# A nanobody against an excisionase-family DNA-binding protein

The target, an excisionase-family DNA binding domain-containing protein from Paenibacillaceae, possibly one domain of it: MSLSEKNLLTVKEARSELFDNAISEYKLYEMLRQGELPAVKVGAKYLLRRSSIIEWMAAQEQSALAGK

The starting nanobody (VHH): QVQLQESGGGLVQAGGSLRLSCAASGRTDSLSDMGWFRKAPGKEREFVAAILIIFNRIYYADSVKGRFAFSRDNAKNTVYLQMNSLKPEDTAVYYCVASSTFRSQLVRPSSWDYWGQGTQVTVSS

This is the structural model for those sequences.
Amino acid sequence: MSLSEKNLLTVKEARSELFDNAISEYKLYEMLRQGELPAVKVGAKYLLRRSSIIEWMAAQEQSALAGK
Amino acid sequence: QVQLQESGGGLVQAGGSLRLSCAASGRTDSLSDMGWFRKAPGKEREFVAAILIIFNRIYYADSVKGRFAFSRDNAKNTVYLQMNSLKPEDTAVYYCVASSTFRSQLVRPSSWDYWGQGTQVTVSS
């Protein structure tokens, strides 16, 4: 654990801290179920690694803006 | 399914302004993106502006930056396009677009799952 921030987040924590509450919980769970977001499933629970999501977001935004 | 309803088009003199609205209904909590395209006669459909909802970030085509302002009302699943300093070359049918599939490219019409019926914007010189 970082001295200042959690590295493993619940869906609710990630939505608030990484996604600015802009996207719905429904959509986040849909993406998790479909394997579209980096996460670890522990039992019935998804845990999202902060550093992995930040890297994933950068890659997806770059791809969305590509001209091809 | 998602349904999109545009409003706010019309005829305006060059230099004028219009505000377009688009209301989404149906399974709107499944949306990942919303935006606007336009089609002028004899031209391909052109990207105008969009929000990537997961990033909460708005993107504009170069041709409209500084003149158009996109906004989203999250509570009502409505997006707006404030069009200022309009030019005759902005004349087109404007389409509201949306997607429920996380997408790879904003500017490609084929990346957008849902299309409204369009609203005509005509800018006279």

Residues are numbered sequentially along each chain, not by an antibody scheme. All structures and binding outcomes here were computed rather than measured.

The site was largely helical. Target residues F19, I23, M31, W56 and M57 formed a hydrophobic patch, bordered by polar residues including K27, Q60 and E61. The binder covered it with CDR2 and CDR3, while CDR1 lay against target S24, Y26 and K27. At each step, a script mutated the best design so far, called the parent.

## Step 1: S30D/F55N

Binder S30 touched target Y26 and made a backbone hydrogen bond with K27, while binder F55 rested on target M57, Q60 and E61. Predicted binding was sharply reduced. No reliable pose emerged; lost hydrophobic contact or the added charge could have been responsible.

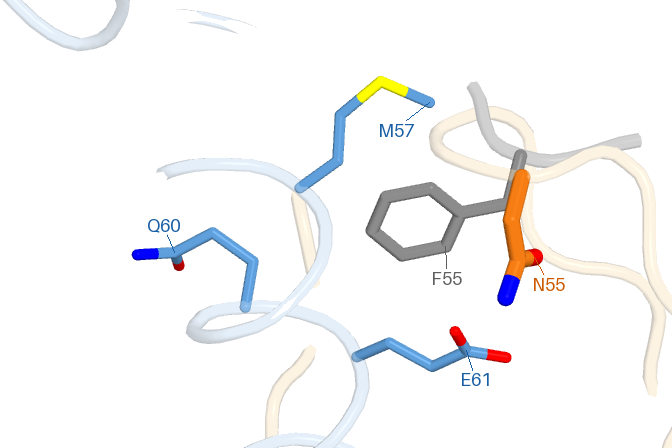
F55N overlaid on the parent's pose, with the old side chain gray, the new one orange and target M57, Q60 and E61 blue. Each close-up shows one of several predicted models, with close polar atoms joined by dashes; the text counts only contacts that most of the models share.

## Step 2: D29I/L106Y

Binder D29 lay against target Y26 and made a backbone hydrogen bond with S24; binder L106 paired backbones with target A64. The mutations were expected to hurt badly. The variant could not be placed confidently, leaving the cause open.

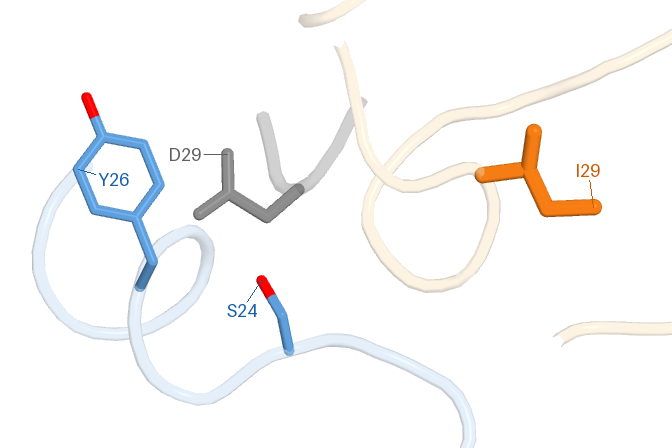
D29I overlaid on the parent's pose, with target S24 and Y26.

## Step 3: D29E/F55Y

Binder D29, beside target S24 and Y26, was lengthened, and F55, on target M57, Q60 and E61, gained a hydroxyl. This was predicted to impair binding. The pose was uncertain, though either position may have tolerated extra length poorly.

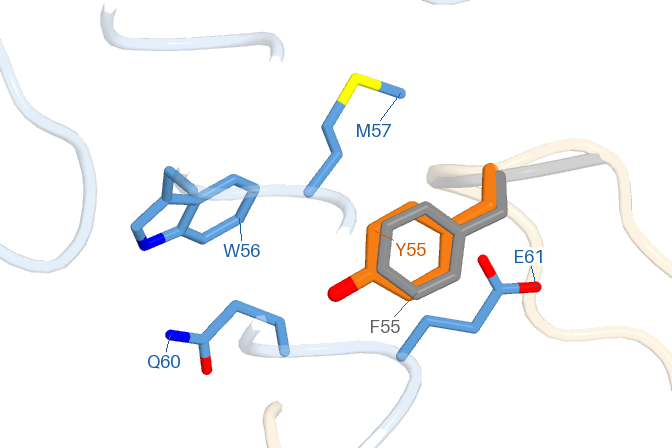
F55Y with target W56, M57, Q60 and E61.

## Step 4: I53V/F102M

Binder I53 contacted target A22 and I23, and F102 sat against target M31, W56 and Q60. The pair was expected to reduce affinity. No dependable pose resulted, but both smaller side chains plausibly covered less hydrophobic surface.

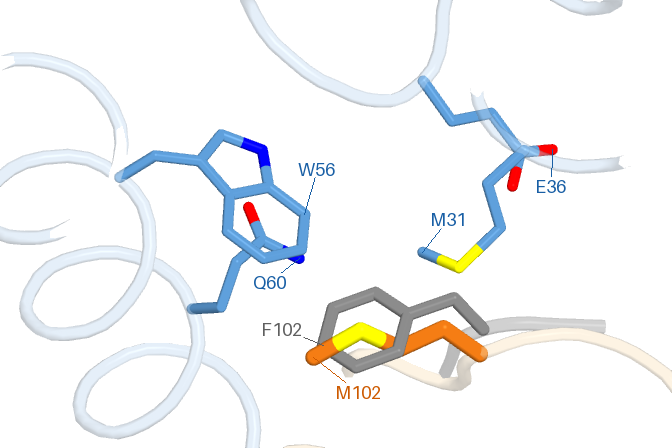
F102M with target M31, E36, W56 and Q60.

## Step 5: I54L/F55N

Binder I54 nestled among target F19, I23, M31 and W56, while F55 covered target M57, Q60 and E61. Predicted binding was greatly reduced, with no trustworthy pose. Asparagine at 55 had now accompanied two large losses, suggesting, without isolating, a cost of polarity there.

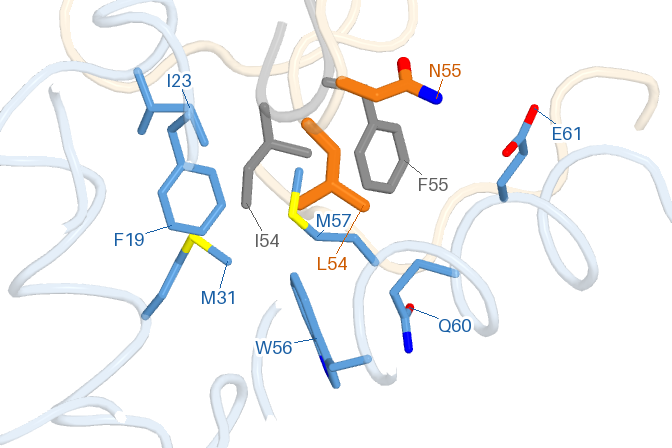
I54L/F55N with target F19, I23, M31, W56, M57, Q60 and E61.

## Step 6: M34I/F55L

Binder M34 had no consistent target contact, whereas F55 met target M57, Q60 and E61. The modelled interface improved, and the variant became the parent. L55 retained target M57 and E61, and binder L106 gained packing against target A64. Leucine may have fitted better than a ring, although I34, still without steady contact, could have helped indirectly.

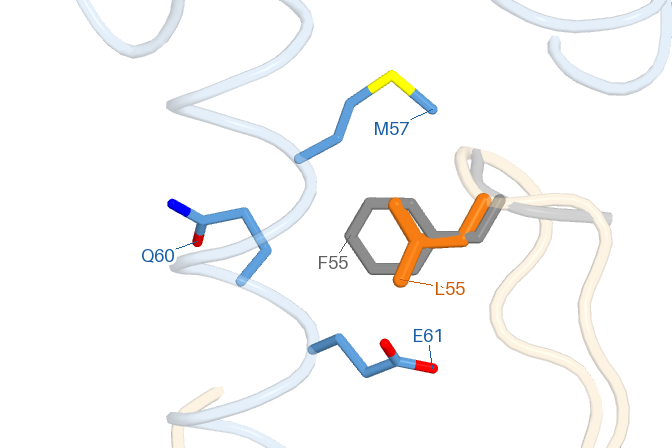
F55L with target M57, Q60 and E61.

## Step 7: L52P/F102M

Binder L52 grazed target A64, and F102 leaned on target M31, W56 and Q60. The change was expected to hurt. M102 no longer reached target M31, P52 had no steady contact, and binder Y59 lost its hydrogen bond to target E61. These losses, or strain from proline, probably outweighed new packing elsewhere.

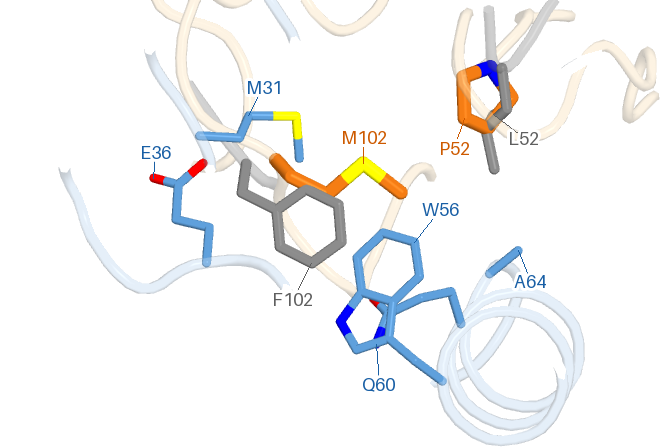
L52P/F102M with target M31, E36, W56, Q60 and A64.

## Step 8: S32N/R57I

Binder S32 brushed target I23 and K27, while R57 formed a salt bridge with target E61. The modelled interface deteriorated markedly. N32 hydrogen-bonded to target K27, but the salt bridge disappeared, binder D29 lost its bond to target S24, and I53 came away from target A22 and I23. Either the lost charge or a shift in the loops could explain the decline.

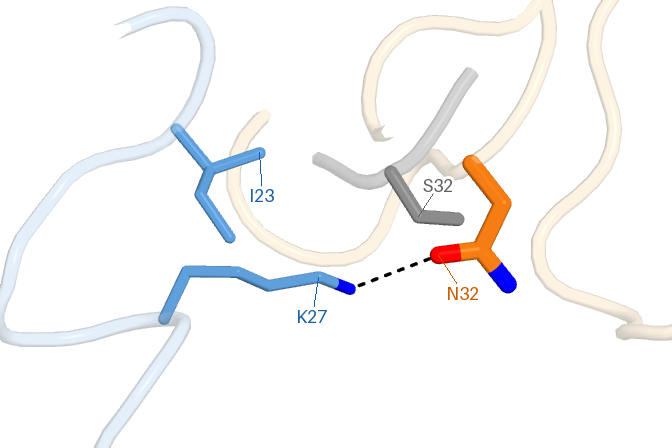
S32N with target I23 and K27.

## Step 9: D29Y/L52S

Binder D29 engaged target S24 and Y26, and L52 just reached target A64. Predicted binding was reduced. Y29 preserved the aspartate's contacts, while S52 made no lasting ones. Despite gains elsewhere, binder I53 and N56 lost packing on target I23 and D20, respectively, and Y59 lost its hydrogen bond to target E61, hinting that CDR2 had shifted.

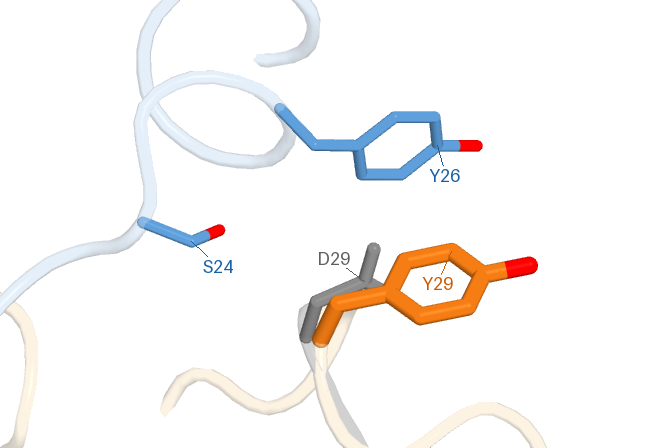
D29Y with target S24 and Y26.

## Step 10: R103S/Q105F

Both binder residues made only glancing contacts, R103 with target Q60 and Q105 with target S63, A64 and A66. The mutations were predicted to impair binding severely. S103 had no steady partner, and F105 skimmed target S63 and G67. Binder N56 lost packing on target D20, while binder D62 gained a salt bridge with target K68. These changes did not explain so large a drop.

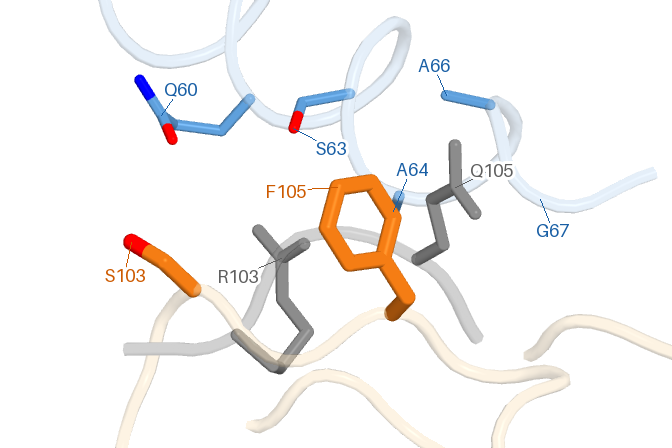
R103S/Q105F with target Q60, S63, A64, A66 and G67.

## Step 11: L55A/S100Q

Binder L55 rested on target M57 and E61, and S100 made a backbone hydrogen bond with target K27. The pair was expected to reduce affinity greatly. No convincing pose was found; alanine may have left a gap, or glutamine may have crowded CDR3.

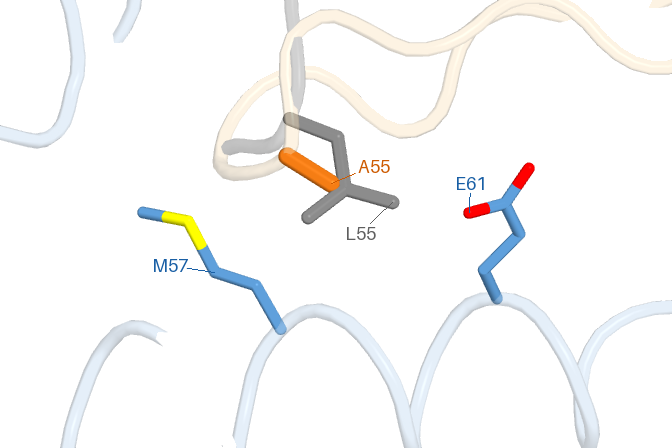
L55A with target M57 and E61.

## Step 12: L52I/S100T

Binder L52 lightly touched target A64, while S100 held its backbone bond with target K27. Predicted binding was improved, making this the new parent. Both contacts persisted, and binder F47, I54 and L55 gained packing on target L65, L37 and Q60, respectively. Binder S30 lost its bond to target K27, and Y59 left target E61. The β-branched side chains may have steadied the loops, though neither was tested alone.

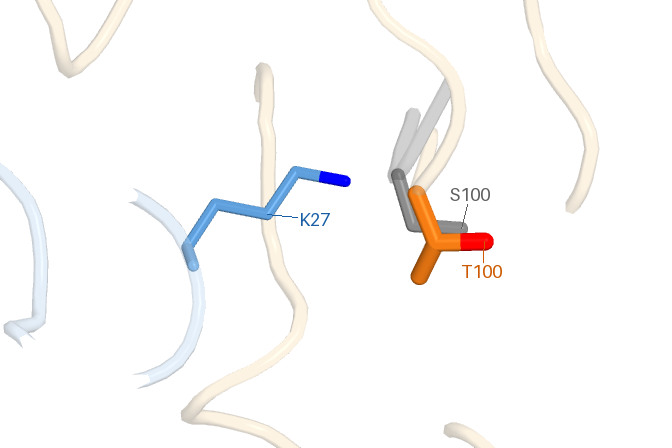
S100T with target K27.

## Step 13: T100G/R108Q

Binder T100 shared a backbone hydrogen bond with target K27, and R108 grazed target G67 and K68. The modelled interface deteriorated. Those contacts survived and binder S30 regained target Y26 and K27, so contacts offered no explanation. Glycine's flexibility or the lost charge may have mattered.

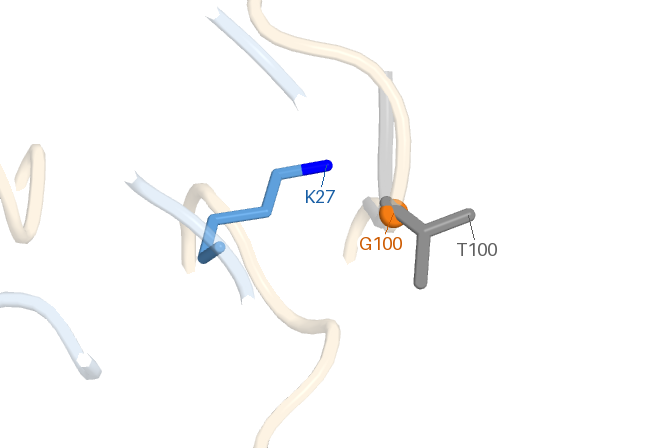
T100G with target K27.

## Step 14: I54L/S104I

Binder I54 sat among target F19, I23, M31, L37 and W56, and S104 hydrogen-bonded to target Q60 and S63. The mutations were expected to hurt substantially. L54 lost target L37, I104 only brushed target S63 and A64, and binder V107 left target L65. The missing hydroxyl and altered branching could both have contributed.

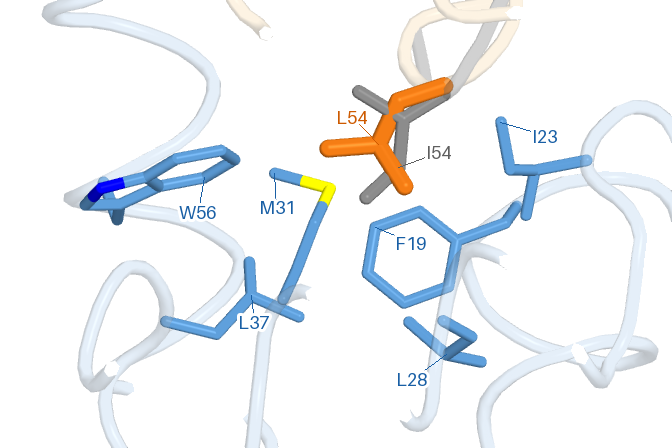
I54L with target F19, I23, L28, M31, L37 and W56.

## Step 15: I53W/S104V

Binder I53 lay on target A22 and I23, while S104 bonded to target Q60 and S63. Predicted binding was strongly reduced. W53 kept only target I23, V104 merely grazed target A64, and binder V107 again left target L65. Losing serine's hydrogen bonds was a likely cost, perhaps compounded by tryptophan's bulk.

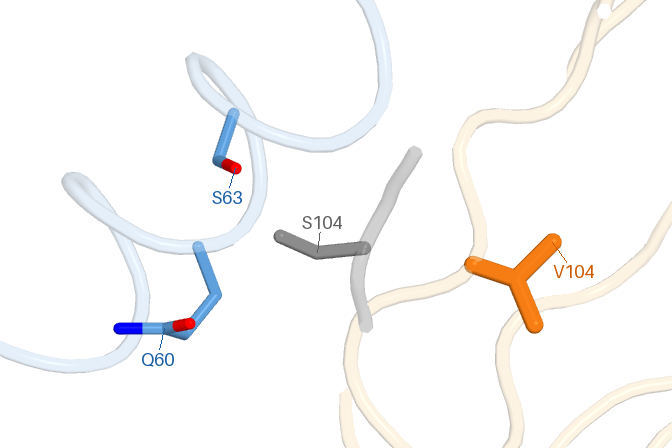
S104V with target Q60 and S63.

## Step 16: I52L/I53G

Binder I52 skirted target A64, and I53 covered target A22 and I23. The modelled interface deteriorated sharply. L52 stayed near target A64, but G53 made only faint contacts, and neighbouring I54 lost target F19 and I23. This suggested that I53 had helped seat I54, although the reversion at 52 may have shared responsibility.

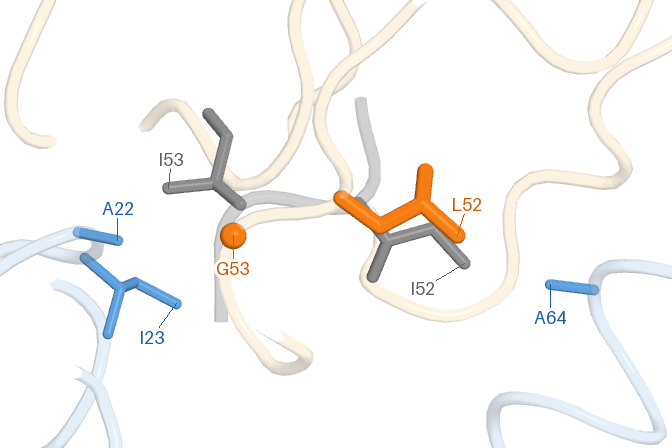
I52L/I53G with target A22, I23 and A64.

## The resulting design

The best design, from step 12, carried M34I/L52I/F55L/S100T: QVQLQESGGGLVQAGGSLRLSCAASGRTDSLSDIGWFRKAPGKEREFVAAIIIILNRIYYADSVKGRFAFSRDNAKNTVYLQMNSLKPEDTAVYYCVASTTFRSQLVRPSSWDYWGQGTQVTVSS

Its predicted binding was much improved over the start, and its interface was modelled with moderate confidence.

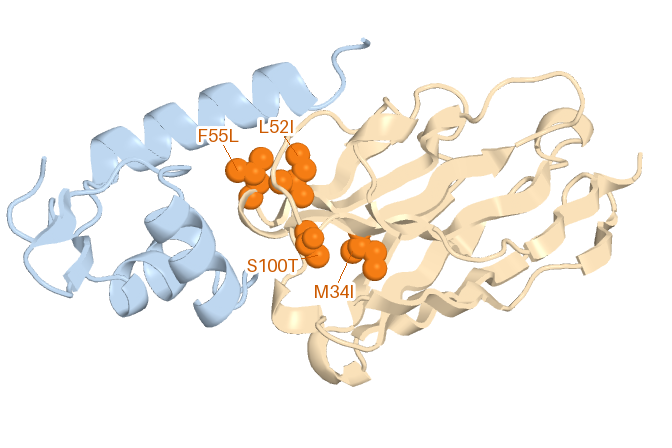
The final complex, with the target pale blue, the binder pale orange and side chains differing from the start as orange spheres.

## What this target wants from a binder

Because mutations came in pairs, preferences at single positions remain inferences. The predictions favored a closely fitted hydrophobic centre: binder I53 on target A22 and I23, I54 among target F19, I23, M31, L37 and W56, L55 on target M57, and aromatic F102 against target M31 and W56.

Around it, they favored β-branched I52 and T100 in the binder, with I34 behind the interface. Hydrogen bonds lined the rim, from binder S104 to target Q60 and S63 and from N56 to target D20, with backbone bonds linking binder D29, T100 and L106 to target S24, K27 and A64, respectively.

The predictions disfavored variants that resized binder residue 53, put leucine at 54, made 55 polar or tiny, removed the ring at 102 or made 104 hydrophobic. Variants replacing binder D29, R57, R103 or R108 also fared worse, so even peripheral charged residues called for caution.